The binder covers a patch of a DUF192 domain-containing protein from Comamonadaceae. The patch is mostly loop, with neighbouring phenylalanine and tryptophan rings in the middle and a charged helix to one side. All structures and binding effects here are model predictions, and experiments might show something different.

Target sequence: MNLPRLILTLAESRIEALVARSEEDREQGLMECRSLGPDEGMLFVQDEAKEACFWMKDTPLDLSVAFIDEQGRILNVEDMEADSLESKCAAGPARYVLEMRLGWFGEHGIRAGDTIEGLPPLEGVTPPASPAAAA

Starting minibinder, 68 residues: GIDLAALQRRIEEARKFPNGRIVVEMKIKDKTFVISRKAALVKAKERDEENLKAVEFLRSNGLEVIEA

Modelled complex:
């Protein structure tokens, strides 16, 4: 697996996420990822924020999936069984999707409304005014 | 019958997404179609001639089709 990795921070928890940004990366990552360590995840970066639905076709892991808006806020978290064809949908326009091992979010006290730090910037879109806050 | 033009529009919508984990749903009568850029699930209580036509149409568009 040759996907880039990022450190994401959720409240007081840190994870290492594989990043699927390009169309090739997204397709390759989904087909090759067979296991995740206890604090490892996969981050999908969407081309635009949409109320999208996901299924687990050809995904041999039980996962918890967080749908995340353009501001880094978790919209909803869904538990999804390995290889399930039952779709689960974002509760609003999601720009990122973060997959962790089943139960990870609940075990770390992370729920809808919480914010994720370290997300990669959106291509062709200026990030919110975070630099002003850093001054 | 099943509106194949509507089904085609859903295929096109699904193909705008970057990967095969993202799906769109379409429901007509007793049938449900779940479509990704690579595959489709066709769910129906009764498998009839309309099912066969829809499956053939989805496959002709290059999709792997799963019937349930």

At the start, the binder's loop from G20 to V23 forms backbone hydrogen bonds with target C53 and W55. Binder V23, V34, S36 and A39 gather around W55, while L41 and I66 rest on target L85. Mutations always refer to the binder.

## Mutant 1

Q: What do P18D and R37Y do to the starting design?

A: They are predicted to diminish binding greatly, leaving no reliable pose. Both sit in loops facing the target's helix, where proline lay against R26 and arginine paired with E23. Losing proline's rigidity or arginine's charge could be responsible.

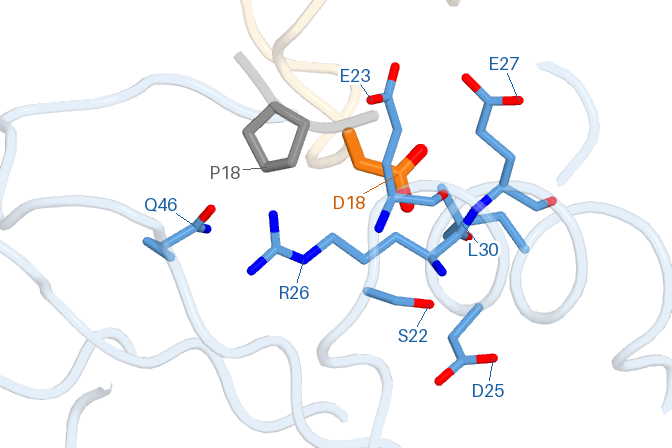
P18D overlaid on the earlier pose near target E23, R26 and E27, with the old side chain gray, the new one orange and target residues blue. In every panel, a dashed line is a polar contact in that particular model; the text follows the consensus of the predictions, so the two can differ.

## Mutant 2

Q: How does the starting design fare with F17L, V34A, A39I and A40E?

A: It is expected to be a much weaker binder, and its placement becomes uncertain. Binder F17 touched target K50, V34 and A39 flanked target W55, and A40 grazed it. Shrinking one neighbour of the tryptophan while enlarging others may spoil the fit.

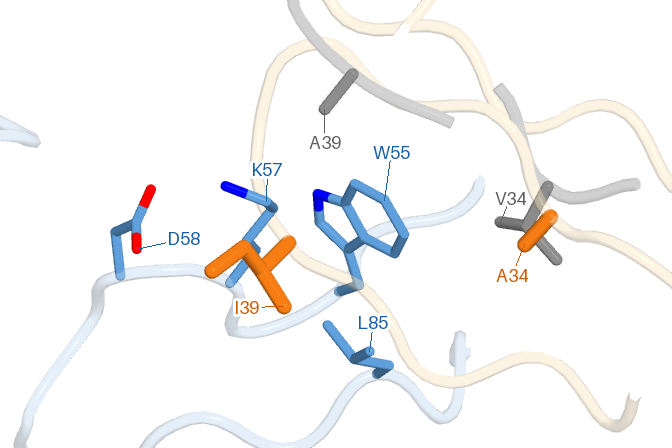
A39I and V34A overlaid on the earlier pose, with target W55, K57 and L85.

## Mutant 3

Q: What happens with I22Q and L41H?

A: The pair is predicted to boost binding. The loop glutamine still rests on target F54, the strand histidine keeps target L85, and binder V23 now reaches F54 too. Polar groups may suit these spots if they are partly exposed, though neither mutation is tested alone. This becomes the best design so far and carries both forward.

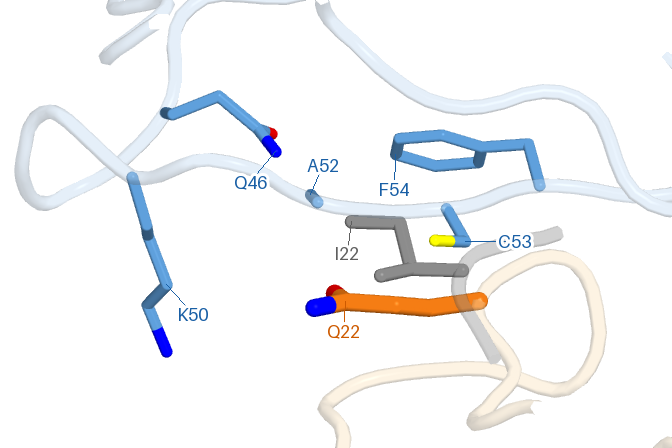
I22Q beside target Q46, A52 and F54.

## Mutant 4

Q: What follows from R21E, R37Q, A39Q and E64D?

A: A far weaker binder is expected, with no dependable pose. Binder R21 lay on target F54, hydrogen-bonded to W55 and paired with E99, which a glutamate would probably repel. Binder R37 only grazed target E23, but A39 and E64 both met target K57, so other causes are possible.

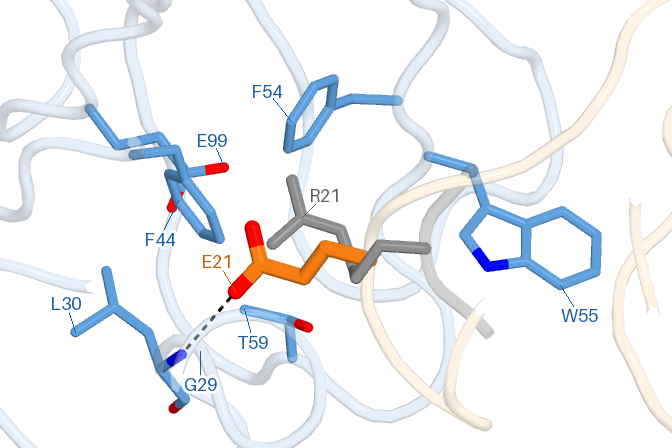
R21E with target F54, W55 and E99.

## Mutant 5

Q: How do V23L and E64S compare with the best design so far?

A: They are predicted to diminish binding sharply. Leucine keeps valine's contacts with target C53, F54 and W55 and adds S87, while serine gives up the salt bridge to target K57. Despite some new packing elsewhere, binder N19 leaves target R26 and binder R21 loses a hydrogen bond to the W55 backbone. The larger leucine may nudge the loop out of place.

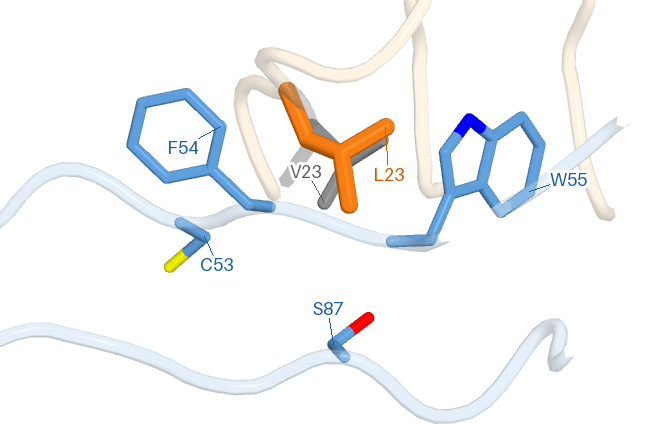
V23L among target C53, F54, W55 and S87.

## Mutant 6

Q: What is the effect of S36Y and I66A?

A: This mutant is expected to bind much more weakly and cannot be placed with confidence. The small loop serine sat against target W55, where tyrosine may not fit. The strand isoleucine spanned target K57 and L85, a reach that alanine lacks.

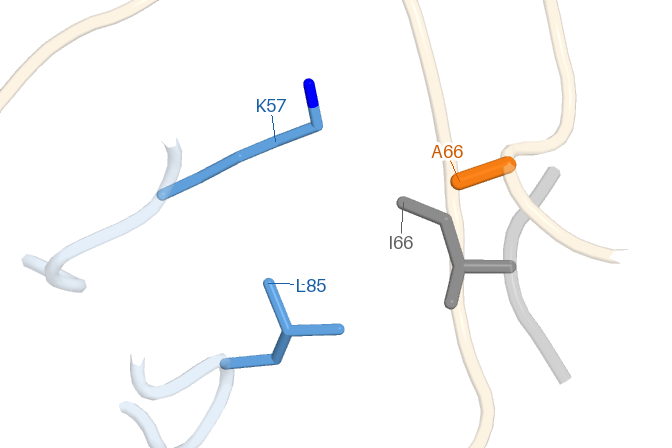
I66A overlaid on the earlier pose, with target K57 and L85.

## Mutant 7

Q: What about E25D with E64A?

A: Predicted binding falls steeply, and the pose is uncertain. On the binder's strands, E25 hydrogen-bonded to target S87 and E64 paired with target K57. The shorter aspartate may miss its partner, and alanine cannot form a salt bridge.

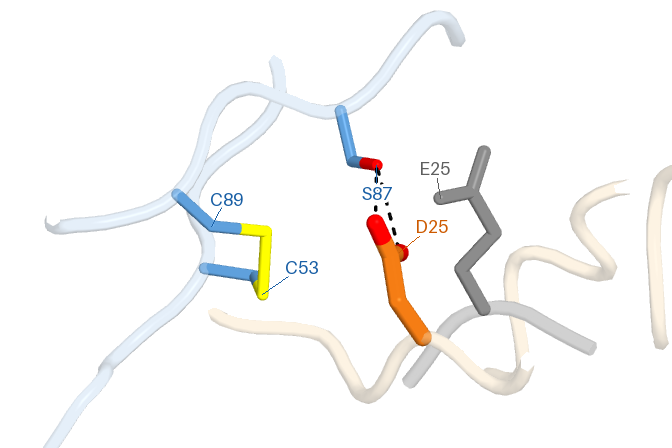
E25D near target C53, S87 and C89.

## Mutant 8

Q: Where do H41F and E64L leave the design?

A: Binding is predicted to stay about the same, so neither is kept. Phenylalanine replaces histidine against target L85, leucine only brushes target K57, and binder N19 gains contact with target E23. The lost salt bridge therefore seems dispensable here, unless the phenylalanine compensates for it.

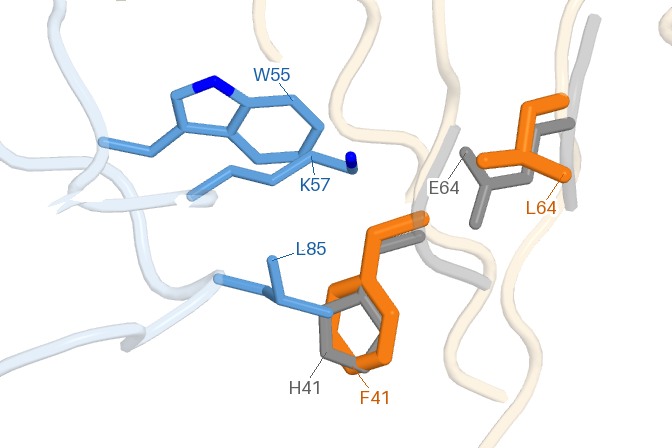
H41F and E64L with target W55, K57 and L85.

## Mutant 9

Q: What comes of R21H and R37L?

A: The result is expected to be a much weaker binder, without a convincing pose. Since binder R37 scarcely met target E23, suspicion falls on position 21. Histidine is short and mostly uncharged, a poor substitute for an arginine that lay along target F54 and reached E99.

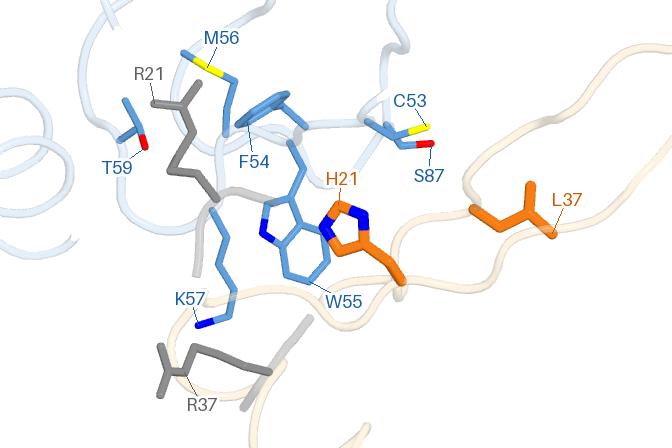
R21H and R37L overlaid on the earlier pose, with target F54, W55 and T59.

## Mutant 10

Q: How does the design respond to N19K, V34Y, A40D and E64M?

A: These mutations are predicted to diminish binding severely, and no clear pose emerges. Lysine brings positive charge to where asparagine touched target R26, and tyrosine may crowd target W55 where valine fitted. Aspartate adds charge near that ring, while methionine cannot pair with target K57.

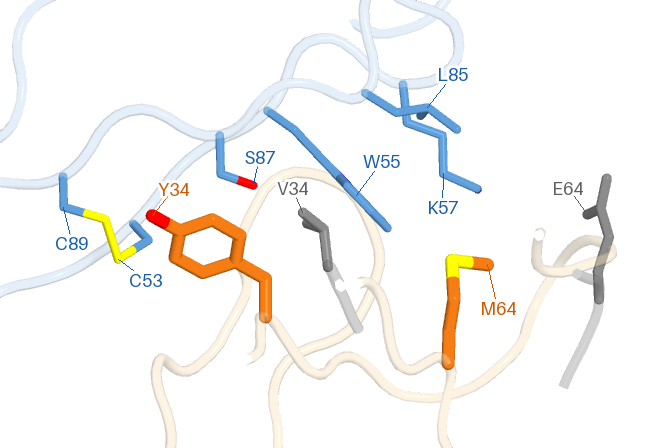
V34Y and E64M with target W55, K57 and S87.

## Mutant 11

Q: What do V23S, A39K, H41N and E64D bring?

A: They bring a large predicted loss of binding and a doubtful pose. Serine offers little of valine's nonpolar surface to target C53, F54 and W55, and lysine at 39 may repel target K57. The side chains facing target L85 and K57 from positions 41 and 64 also shrink.

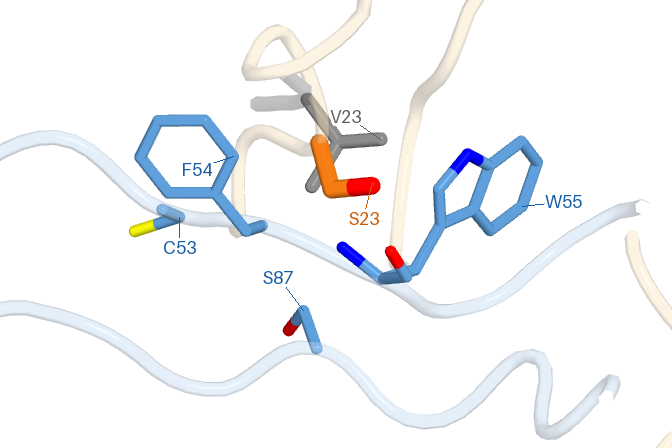
V23S overlaid on the earlier pose, with target C53, F54 and W55.

## Mutant 12

Q: What happens when V34R accompanies E64I?

A: Expect a far weaker binder, which the model cannot position reliably. Isoleucine removes the salt bridge to target K57, but mutant 8 tolerated a similar loss. The likelier cause is the long, charged arginine replacing a compact valine against target W55.

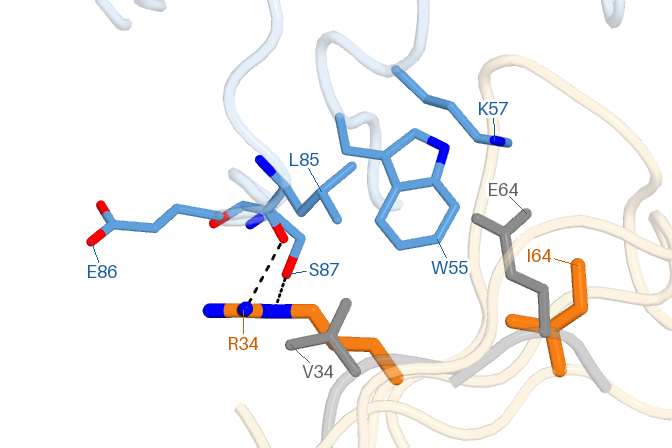
V34R and E64I with target W55, K57 and L85.

## Mutant 13

Q: How do P18V, Q22N, V23I and A39R fare together?

A: The set is predicted to diminish binding greatly, leaving the pose unresolved. Binder P18 only skimmed target E23, but Q22 and V23 lay on target F54, and their replacements may disturb that loop's fit. Arginine at 39 also puts bulk and positive charge beside target W55 and K57.

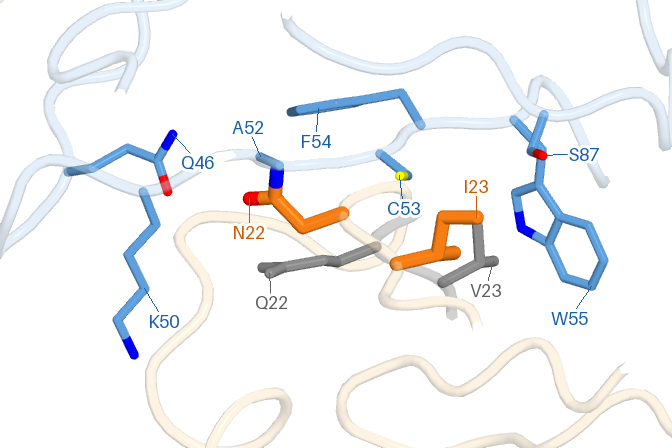
V23I and Q22N with target Q46, C53, F54 and W55.

## Mutant 14

Q: What is the result of N19K and R21F?

A: A much weaker binder is predicted, with no trustworthy pose. Phenylalanine could in principle lie against target F54, but it cannot reproduce arginine's salt bridge to target E99. The lysine may also be repelled by target R26, which asparagine touched.

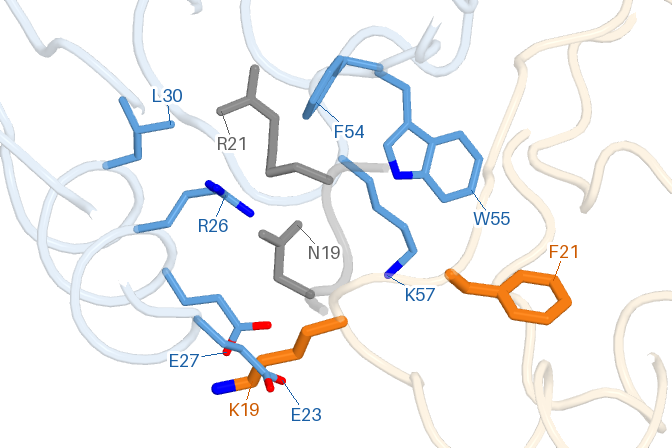
R21F and N19K overlaid on the earlier pose, with target R26, F54 and W55.

## Mutant 15

Q: What do N19D, V34P, S36D and I66Q change?

A: They are expected to weaken binding heavily and leave its geometry uncertain. Aspartate at 19 might suit target R26, but proline can disrupt the strand where valine met target W55. Position 36 now presents a charge to that ring, and position 66 loses nonpolar surface against target K57 and L85.

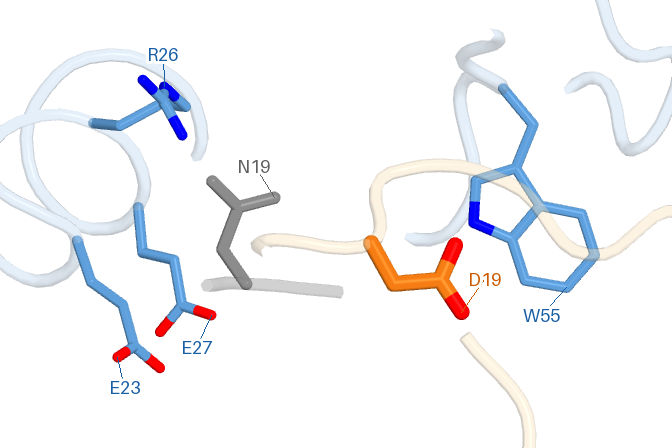
N19D overlaid on the earlier pose, with target E23, R26 and E27.

## Mutant 16

Q: How does the pair P18I and E25R perform?

A: It is predicted to diminish binding by a wide margin, with no settled pose. Proline hardly touched target E23, though it may help shape the loop. Arginine cannot accept a hydrogen bond from target S87 through its side chain as glutamate can.

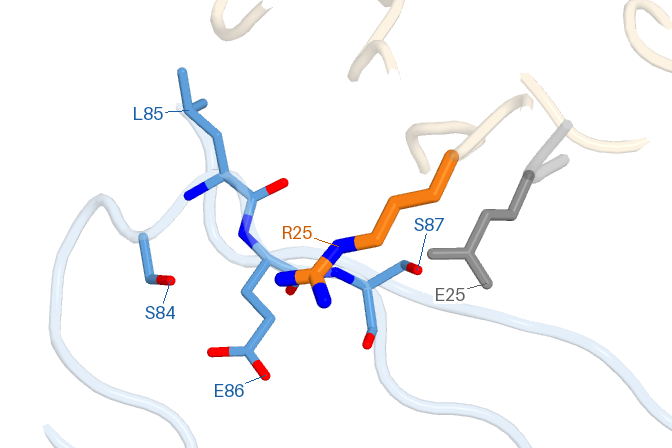
E25R overlaid on the earlier pose, with target L85, E86 and S87.

## Mutant 17

Q: What follows from S36R and R37Q?

A: The mutant is expected to be a far weaker binder and has no well-defined pose. Glutamine replaces an arginine that only brushed target E23. Position 36 sat directly against target W55, so arginine there, like tyrosine earlier, may be too large.

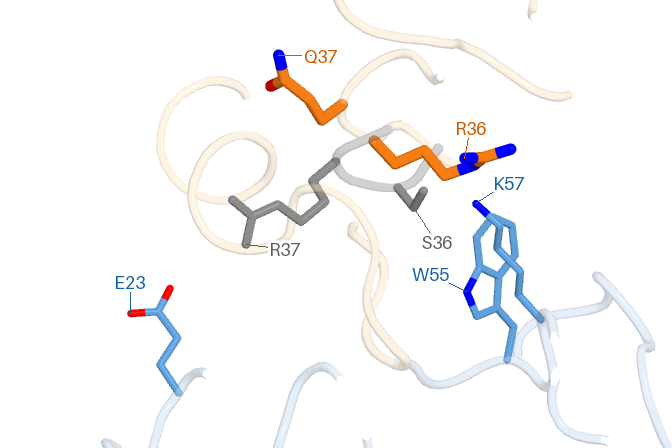
S36R and R37Q with target E23, W55 and K57.

## Mutant 18

Q: What do F17L, V34I, R47K and E50D do?

A: Together they are predicted to boost binding. Isoleucine keeps valine's contact with target W55 and extends to S87. Leucine just grazes target K50, and binder positions 47 and 50 make no lasting contact before or after. Elsewhere, binder Q22 gains a hydrogen bond to target Q46, H41 gains one to the target L85 backbone, and K43 meets target E86.

Isoleucine's modest extra bulk is a plausible contributor, but its effect is not isolated. All four mutations pass into the new best design so far.

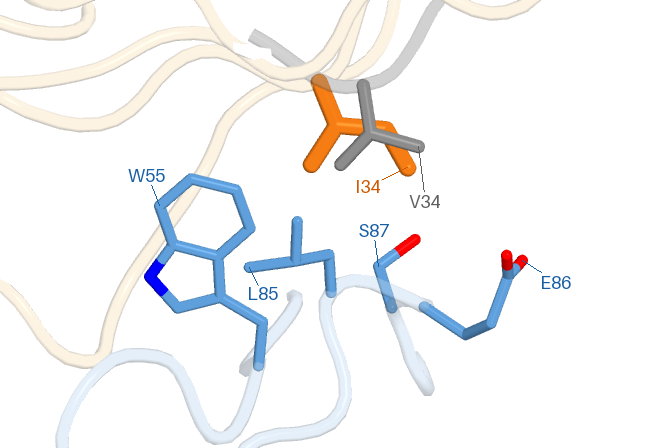
V34I with target W55, L85, E86 and S87.

## Mutant 19

Q: What happens with N19Q, E25P, R37P and E64R?

A: Binding is predicted to diminish drastically, and the pose becomes unreliable. The prolines remove side chains that hydrogen-bonded to target S87 and paired with target E23 and E27. Glutamine lengthens the residue resting on target R26 and E27, and arginine at 64 may repel target K57.

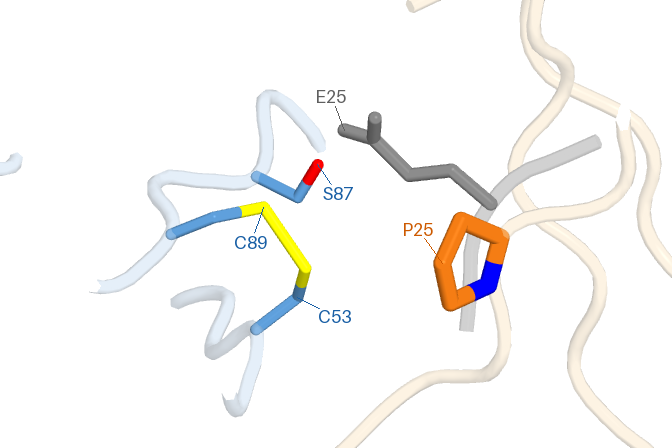
E25P near target C53, S87 and C89.

## What this target wants

The best design overall is mutant 18, which carries F17L, I22Q, V34I, L41H, R47K and E50D. It has a confidently modelled interface and is expected to be a stronger binder than the start.

Final sequence: GIDLAALQRRIEEARKLPNGRQVVEMKIKDKTFIISRKAAHVKAKEKDEDNLKAVEFLRSNGLEVIEA

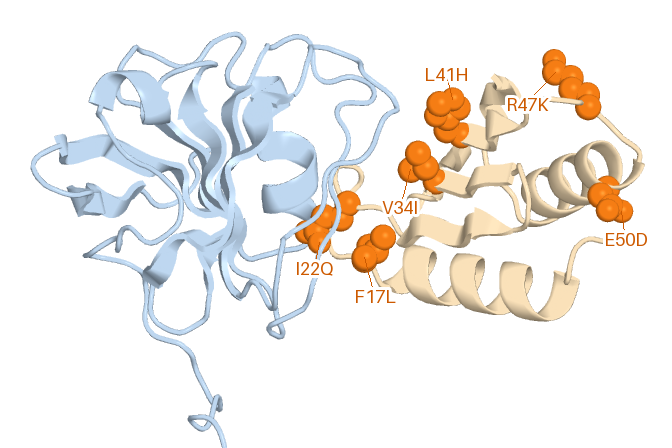
The final complex, with the target pale blue, the binder pale orange and side chains that differ from the start as orange spheres.

Because every mutant combines mutations, preferences at single positions are inferences. At the centre, the predictions favor a binder loop that hydrogen-bonds to the backbone of target C53 and W55, with R21 reaching target E99 and a compact valine at 23. Around target W55, they favor isoleucine or valine at 34 and small residues at 36 and 39.

Toward the edges, they favor binder Q22 by target F54 and Q46, E25 by target S87, and histidine or perhaps phenylalanine at 41, with I66, against target L85. Binder N19 and R37 suit the target's charged helix, and K43 pairs with target E86. Binder E64 complements target K57, although that pairing appears replaceable.

The changes to avoid, on these predictions, are replacing binder R21, resizing V23, crowding target W55 with bulky or charged groups, facing target K57 with positive charge, and putting proline into the contacting strands.